Researcher: The target is a ubiquitin-like domain-containing protein from Percomorphaceae.

Target sequence: MDITISLLKGEPHILRVHPHDTVGSLKILIQQKLGIACETQKLVFVNGSSTTLNNDSATLESYSLRSGAKLSLLVTPVTPVAPIQVFFQNDKGVNTTYDIKPDETVSHFKSRVEAREGVAVSQQRLLHEGKEMNEGKLSNYKIRANSTIFQTLRLRGG

Starting minibinder sequence: SNNFKKMSKKQIKRLKRMIRKIAKKNGEELSEDKVEQAANIIIALFLENGKEKFFEYLKYAFYQLFGHDVDKKDFMKIYRILYNAQ

Structure prediction before any mutation:
Amino acid sequence: MDITISLLKGEPHILRVHPHDTVGSLKILIQQKLGIACETQKLVFVNGSSTTLNNDSATLESYSLRSGAKLSLLVTPVTPVAPIQVFFQNDKGVNTTYDIKPDETVSHFKSRVEAREGVAVSQQRLLHEGKEMNEGKLSNYKIRANSTIFQTLRLRGG
Amino acid sequence: SNNFKKMSKKQIKRLKRMIRKIAKKNGEELSEDKVEQAANIIIALFLENGKEKFFEYLKYAFYQLFGHDVDKKDFMKIYRILYNAQ
């Protein structure tokens, strides 16, 4: 299906997409075609009401996008926050690095650890400066460049 | 929240009139398509964000429209139009 992307300044752009594409994949396509970083993209769709495409994992069809849909794109130039490198020490003392964004959530980061280390999110106990991180953003725990995040395990079955 | 809030045509016209007034104040004349687009973006941002974040996004929207910052007092005028439309 063809959709139109319109910035507040400049000419509209027509992109070919599939209904099962996610909002995240659309943002990647916009970055590839227009040079606008995914993190700076706010997409607004009007279908009886104005809706922001906030869920990057949702499909375009879940927002009722159809061929001929017109999306407005707002660029938020103070976001992207440059990724920072942090150190990660797993429960076996092995050190690795992650490039994280300060506004990244603890939950999302734990999912990245699961993907890389194979440890289920529910079993992860992550610490920074002795404080366990469970909810909120990594920046809420004073994570900055060269911080070390320590992993301990919550033993299953106790 | 992602509530499906619908503004009346009268309320949308009032918002568009304020957008045109702000544009004129900043030496800009916007096409009707741009005024419509800006109104739609502003409504969506208002419905999904608290006041502080809404004002942050208004700053970006007007910067993208005009290429420079806009007087913060004008954000309050827009906010009042949308808040009173509730």

Modeller: All structures and binding outcomes here are computed predictions, not measurements.

Researcher: What does Tyr57His do in the binder's third helix?

Modeller: Predicted binding is about the same, so the starting design remains the baseline. Like tyrosine, histidine lies against target Lys42 and Thr76, suggesting that a smaller ring can serve here.

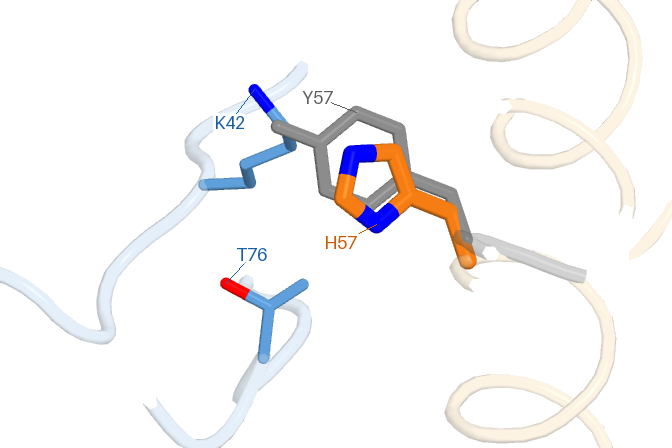
Tyr57His, with the old side chain in gray, the new one in orange, and target Lys42 and Thr76 in blue. In every panel, a dashed line is a polar contact in that particular model; the text counts only contacts that most of the models share.

Researcher: And Phe4Gly, in a loop near the binder's N-terminus?

Modeller: There is no clear predicted change, and the baseline stays. Neither residue makes steady contact with the target.

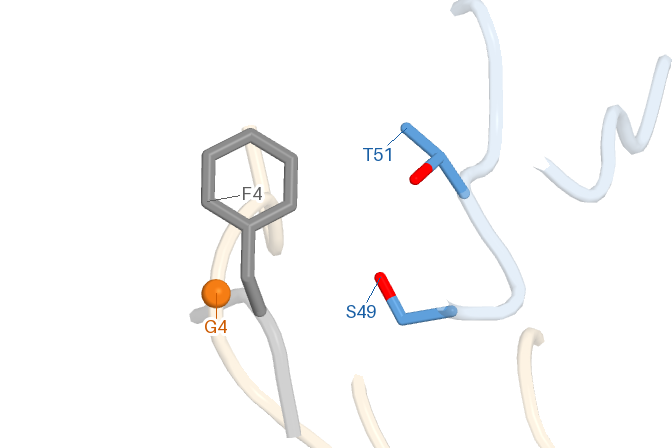
Phe4Gly, with target Ser49 and Thr51.

Researcher: How does Leu65Glu fare in helix 3?

Modeller: It brings a large predicted loss and is dropped. Leucine rests against target Leu8. Glutamate touches target Leu7 and Leu8 and hydrogen-bonds to the Lys9 backbone, but binder Gln64 loses its contact with target Leu8 and its bond to the Val75 backbone. A charge probably suits this hydrophobic spot poorly.

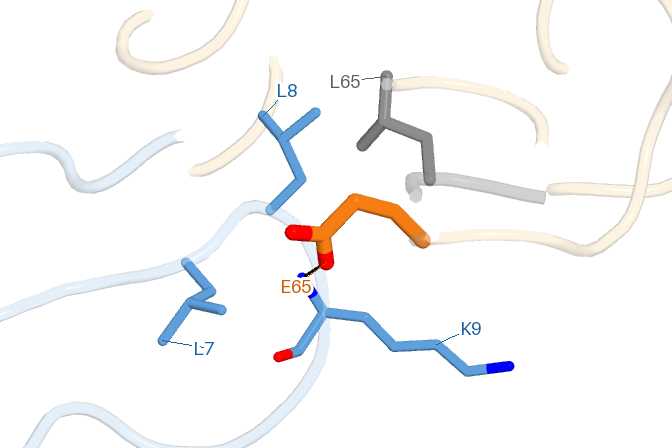
Leu65Glu, with the old binder overlaid on the new pose beside target Leu7, Leu8 and Lys9.

Researcher: What about Lys53Glu, in the same helix?

Modeller: Predicted binding hardly moves, and lysine stays. The charge reversal falls where neither side chain engages the target.

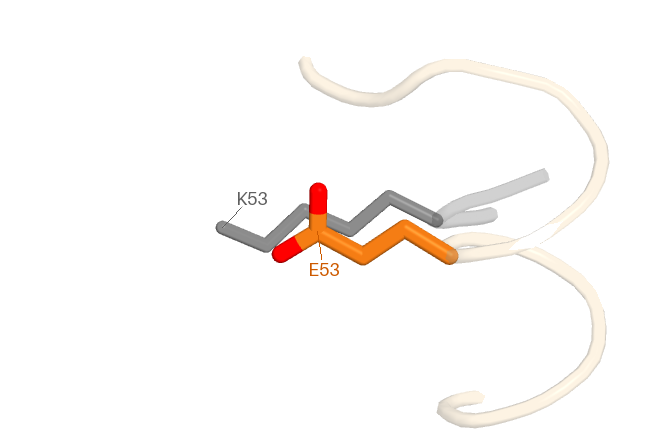
Lys53Glu, with no target residue close enough to draw.

Researcher: What happens with Ile41Trp in helix 2?

Modeller: This candidate is predicted to bind far more weakly and is discarded. Isoleucine fits among target Leu8, Val44, Ser72 and Leu74, a mostly hydrophobic patch. Tryptophan may be too bulky for it, though there is no reliable pose to inspect.

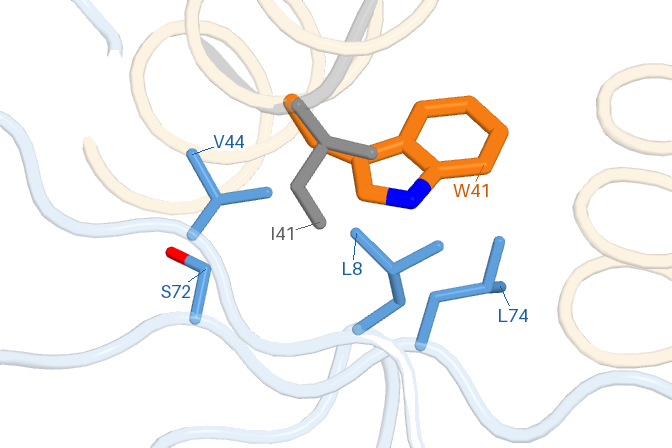
Ile41Trp, with target Leu8, Val44, Ser72 and Leu74.

Researcher: And Gln64Asn in helix 3?

Modeller: That gives a predicted gain and becomes the baseline. Both amides touch target Leu8, Leu74 and Val75 and hydrogen-bond to the Val75 backbone. Elsewhere, binder Lys34 adds a bond to the backbone of target Gly10. The shorter asparagine may do the same job while giving up less flexibility.

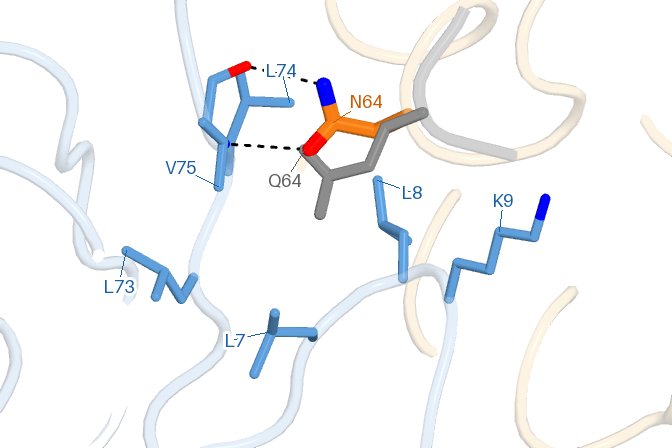
Gln64Asn, with target Leu7 to Lys9 and Leu73 to Val75.

Researcher: What does Met76Glu do in helix 4?

Modeller: The prediction is essentially unchanged, so the baseline holds. Neither methionine nor glutamate has a lasting target contact.

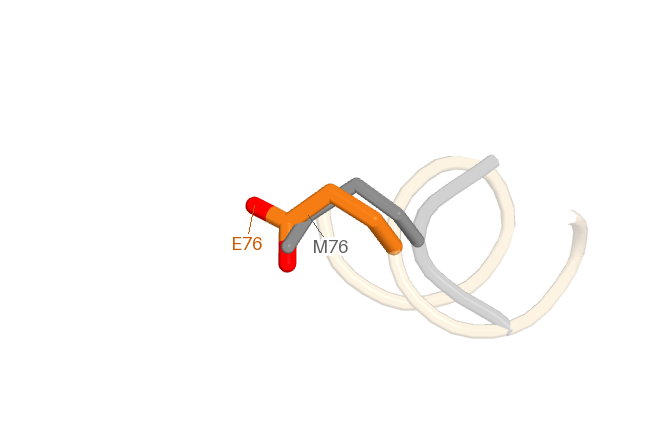
Met76Glu, with no target residue near enough to show.

Researcher: How about Asn49Leu, in the loop after helix 2?

Modeller: It is predicted to bind more tightly and is carried forward. Neither residue steadily touches the target, so direct contacts do not explain this. The effect may be indirect: binder Leu45 now meets target Leu74, and binder Gln37 bonds to target Ser72. Meanwhile, Gln37 stops leaning on target Ser6, and binder Lys34 loses its bond to target Gly10.

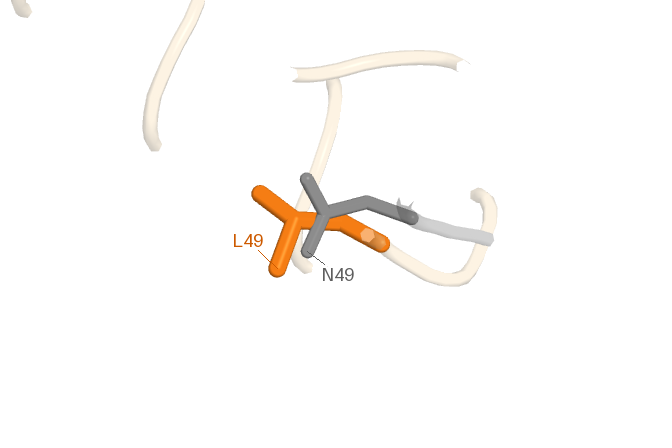
Asn49Leu, with no target residue within drawing range.

Researcher: What comes of Glu48Phe in helix 2?

Modeller: A large predicted loss, so glutamate stays. In the baseline it forms a salt bridge with target Lys42 and hydrogen bonds with Thr52 and Asn54. Phenylalanine's ring cannot replace those polar interactions and lies against target Gly48 instead.

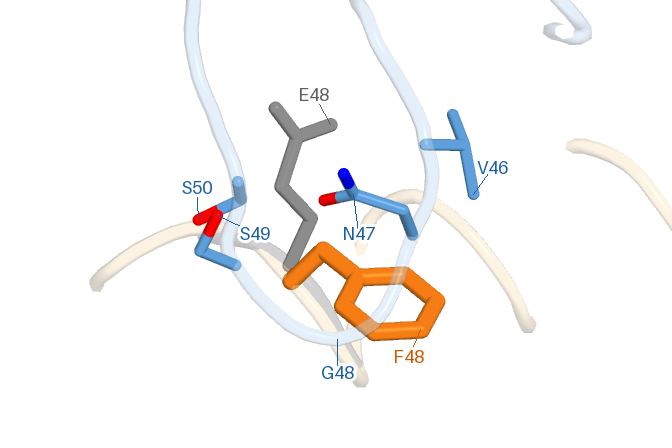
Glu48Phe, with the old binder overlaid on the new pose beside target Val46 to Ser50.

Researcher: And Gln37Thr, in that same helix?

Modeller: Predicted binding tightens, making this the baseline. Glutamine hydrogen-bonds to target Ser72 and the Ser6 and Leu7 backbone, whereas threonine simply nestles against target Ser6, Leu8 and Ser72. Binder Lys34 shifts a backbone bond from target Leu8 to Gly10, while binder Asn40 and Ile41 lose links to target Ser50 and Val44, respectively. A compact fit seems to outweigh the lost hydrogen bonds, perhaps because those must compete with water.

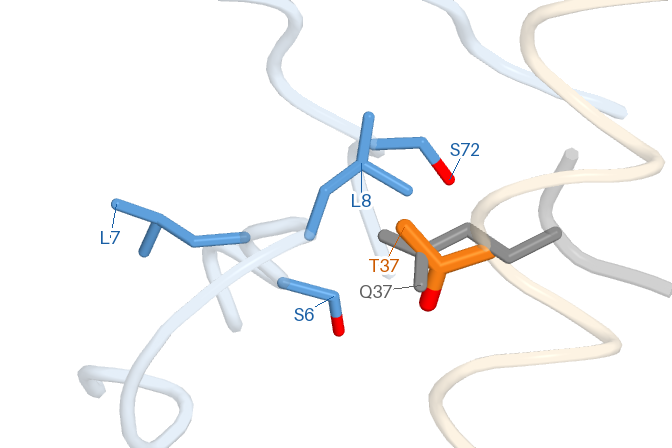
Gln37Thr, with target Ser6, Leu7, Leu8 and Ser72.

Researcher: How does Lys34Met fare, a turn earlier?

Modeller: It is predicted to bind more weakly and is not kept. Lysine lies along target Leu8 and hydrogen-bonds to the Leu7 and Gly10 backbone. Methionine has no side-chain donor for those bonds and only grazes target Leu8.

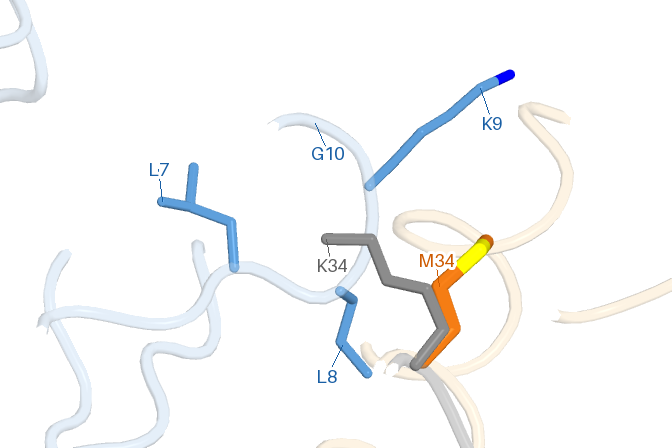
Lys34Met, with target Leu7, Leu8, Lys9 and Gly10.

Researcher: What about Glu48Val?

Modeller: The result is a predicted loss, and the baseline stands. Valine makes no steady contact, giving up glutamate's links to target Lys42, Thr52 and Asn54, and binder Leu45 leaves target Leu74. Together with phenylalanine, this suggests that the site needs polar chemistry more than a particular size.

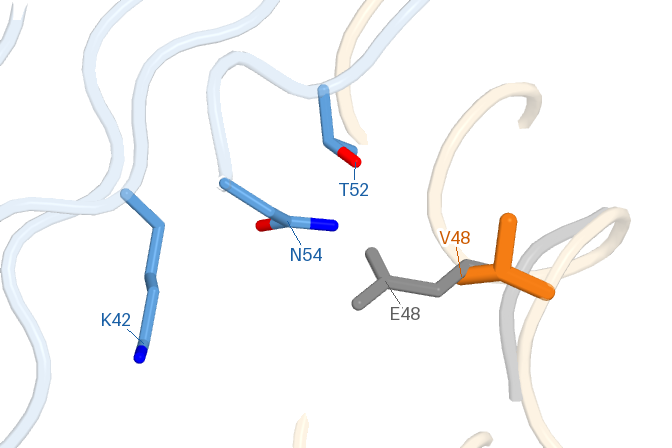
Glu48Val, with target Lys42, Thr52 and Asn54.

Researcher: And Leu65Gln in helix 3?

Modeller: Predicted binding is much weaker, so leucine remains. Glutamine still reaches target Leu8, but binder Thr37 and Asn64 lose touch with that residue, and binder Tyr57 parts from target Lys42. Since neutral glutamine and charged glutamate both fare badly, the likely problem is polarity rather than charge alone.

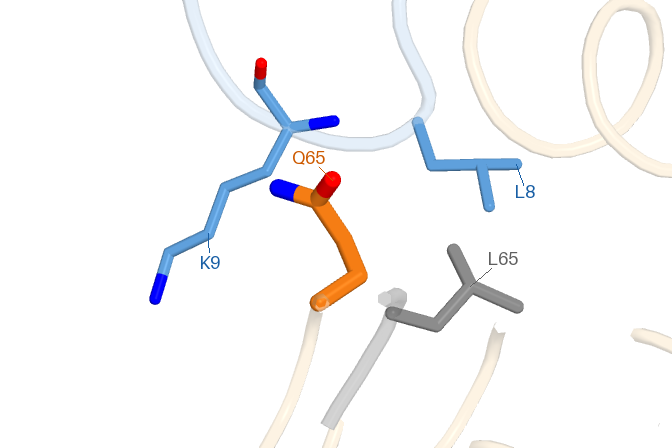
Leu65Gln, with the old binder overlaid on the new pose beside target Leu8 and Lys9.

Researcher: What does Asp33Glu do in helix 2?

Modeller: It is predicted to bind about as well as the baseline and is not adopted. Aspartate just brushes target Ser6, while the longer glutamate hydrogen-bonds to it. That bond may only repay the cost of shedding water and ordering the side chain.

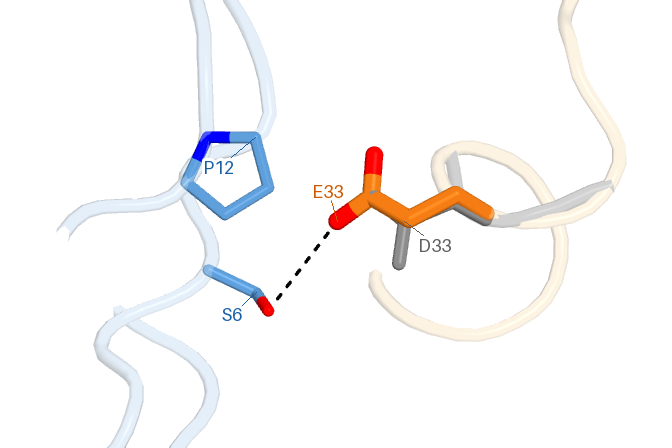
Asp33Glu, with target Ser6 and Pro12.

Researcher: How about Asn40Phe, further along that helix?

Modeller: This candidate shows a predicted loss and is set aside. Both residues contact target Val46, and binder Asn64 picks up a contact with target Leu74, so the contacts leave the loss unexplained.

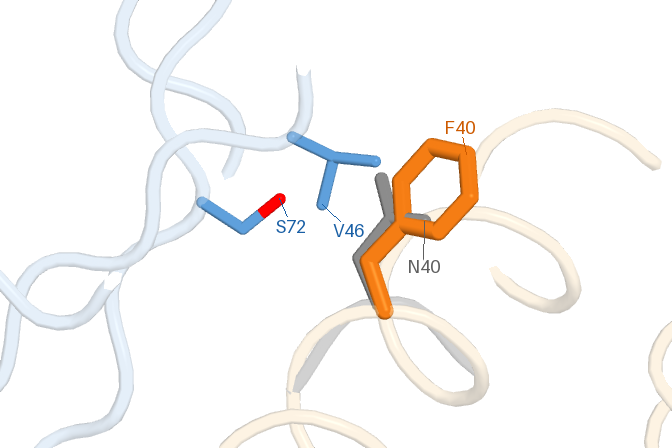
Asn40Phe, with target Val46 and Ser72.

Researcher: And Ala38Trp, also in helix 2?

Modeller: It is predicted to bind far more weakly, so alanine stays. Alanine only skims target Leu8, whereas tryptophan presses against it and bonds to its backbone. However, binder Asn64 loses its contact with target Leu8 and its bond to Val75, and binder Glu48 loses its bond to target Asn54. The bulk probably unseats these other interactions.

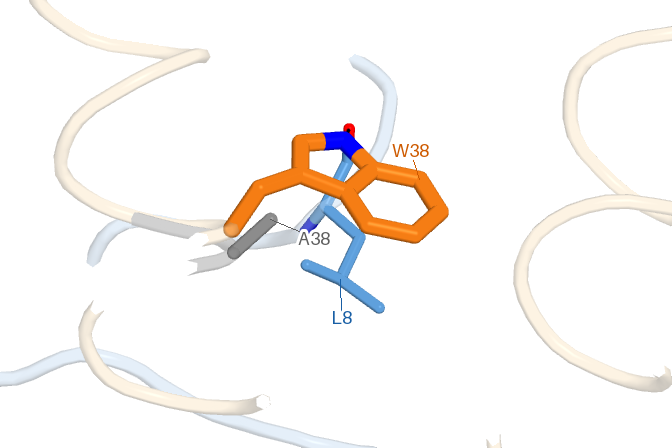
Ala38Trp, with target Leu8.

Researcher: What happens with Tyr60Gln in helix 3?

Modeller: The predicted loss is large, and the mutation is dropped. Tyrosine rests on target Thr76 and Pro77, while the glutamine candidate cannot be placed with confidence. Aromatic rings pair well with proline, so losing that broad face is a plausible cause.

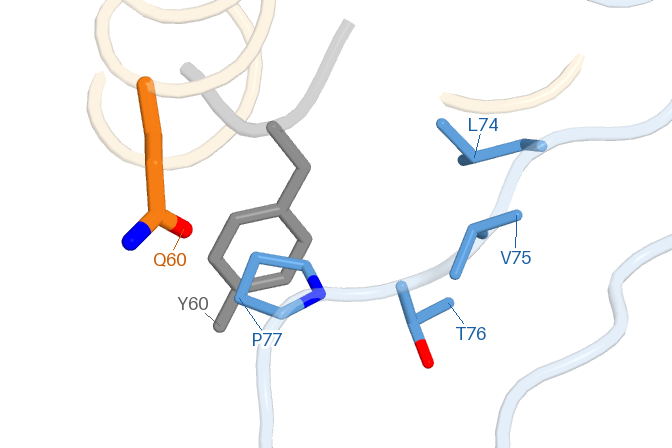
Tyr60Gln, with target Leu74, Val75, Thr76 and Pro77.

Researcher: Which design is best overall?

Modeller: The one carrying Gln37Thr/Asn49Leu/Gln64Asn. It has a confidently modelled interface and is predicted to bind far more tightly than the start.

Final sequence: SNNFKKMSKKQIKRLKRMIRKIAKKNGEELSEDKVETAANIIIALFLELGKEKFFEYLKYAFYNLFGHDVDKKDFMKIYRILYNAQ

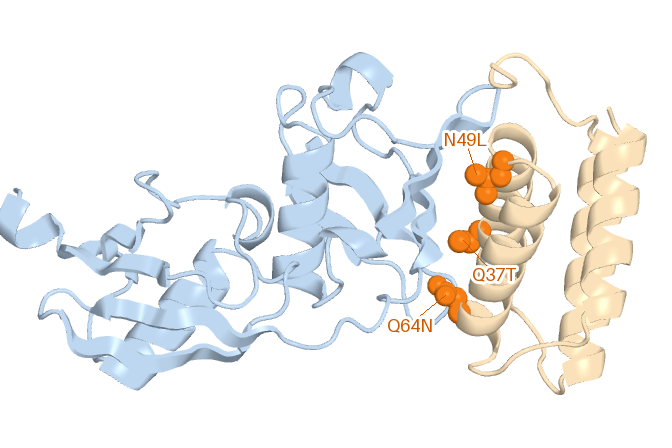
The final complex, with the target in pale blue, the binder in pale orange and the Gln37Thr/Asn49Leu/Gln64Asn side chains as orange spheres.

Researcher: What does this target want from a binder?

Modeller: The predictions favor a snug fit of binder helices 2 and 3 around target Leu8 and the neighboring strands. That means medium-sized hydrophobic residues like binder Ile41 and Leu65, a small residue at 38, and compact threonine at 37. They also favor binder Tyr60 against target Thr76 and Pro77, while binder position 57 accepts tyrosine or histidine.

Around that core, they favor specific polar partners: binder Lys34 for the target's Leu7 and Gly10 backbone, binder Asn64 for its Val75 backbone, and binder Glu48 for its Lys42, Thr52 and Asn54. Leucine is preferred at binder position 49, apparently indirectly, though the other mutations away from the interface change little.

On the binder, the predictions argue against bulky aromatics at 38, 40 and 41, polar residues at 65, nonpolar replacements at 34 and 48, and removing the ring at 60. An extra hydrogen bond alone does not ensure a predicted gain, especially when it comes at the expense of the fit around target Leu8.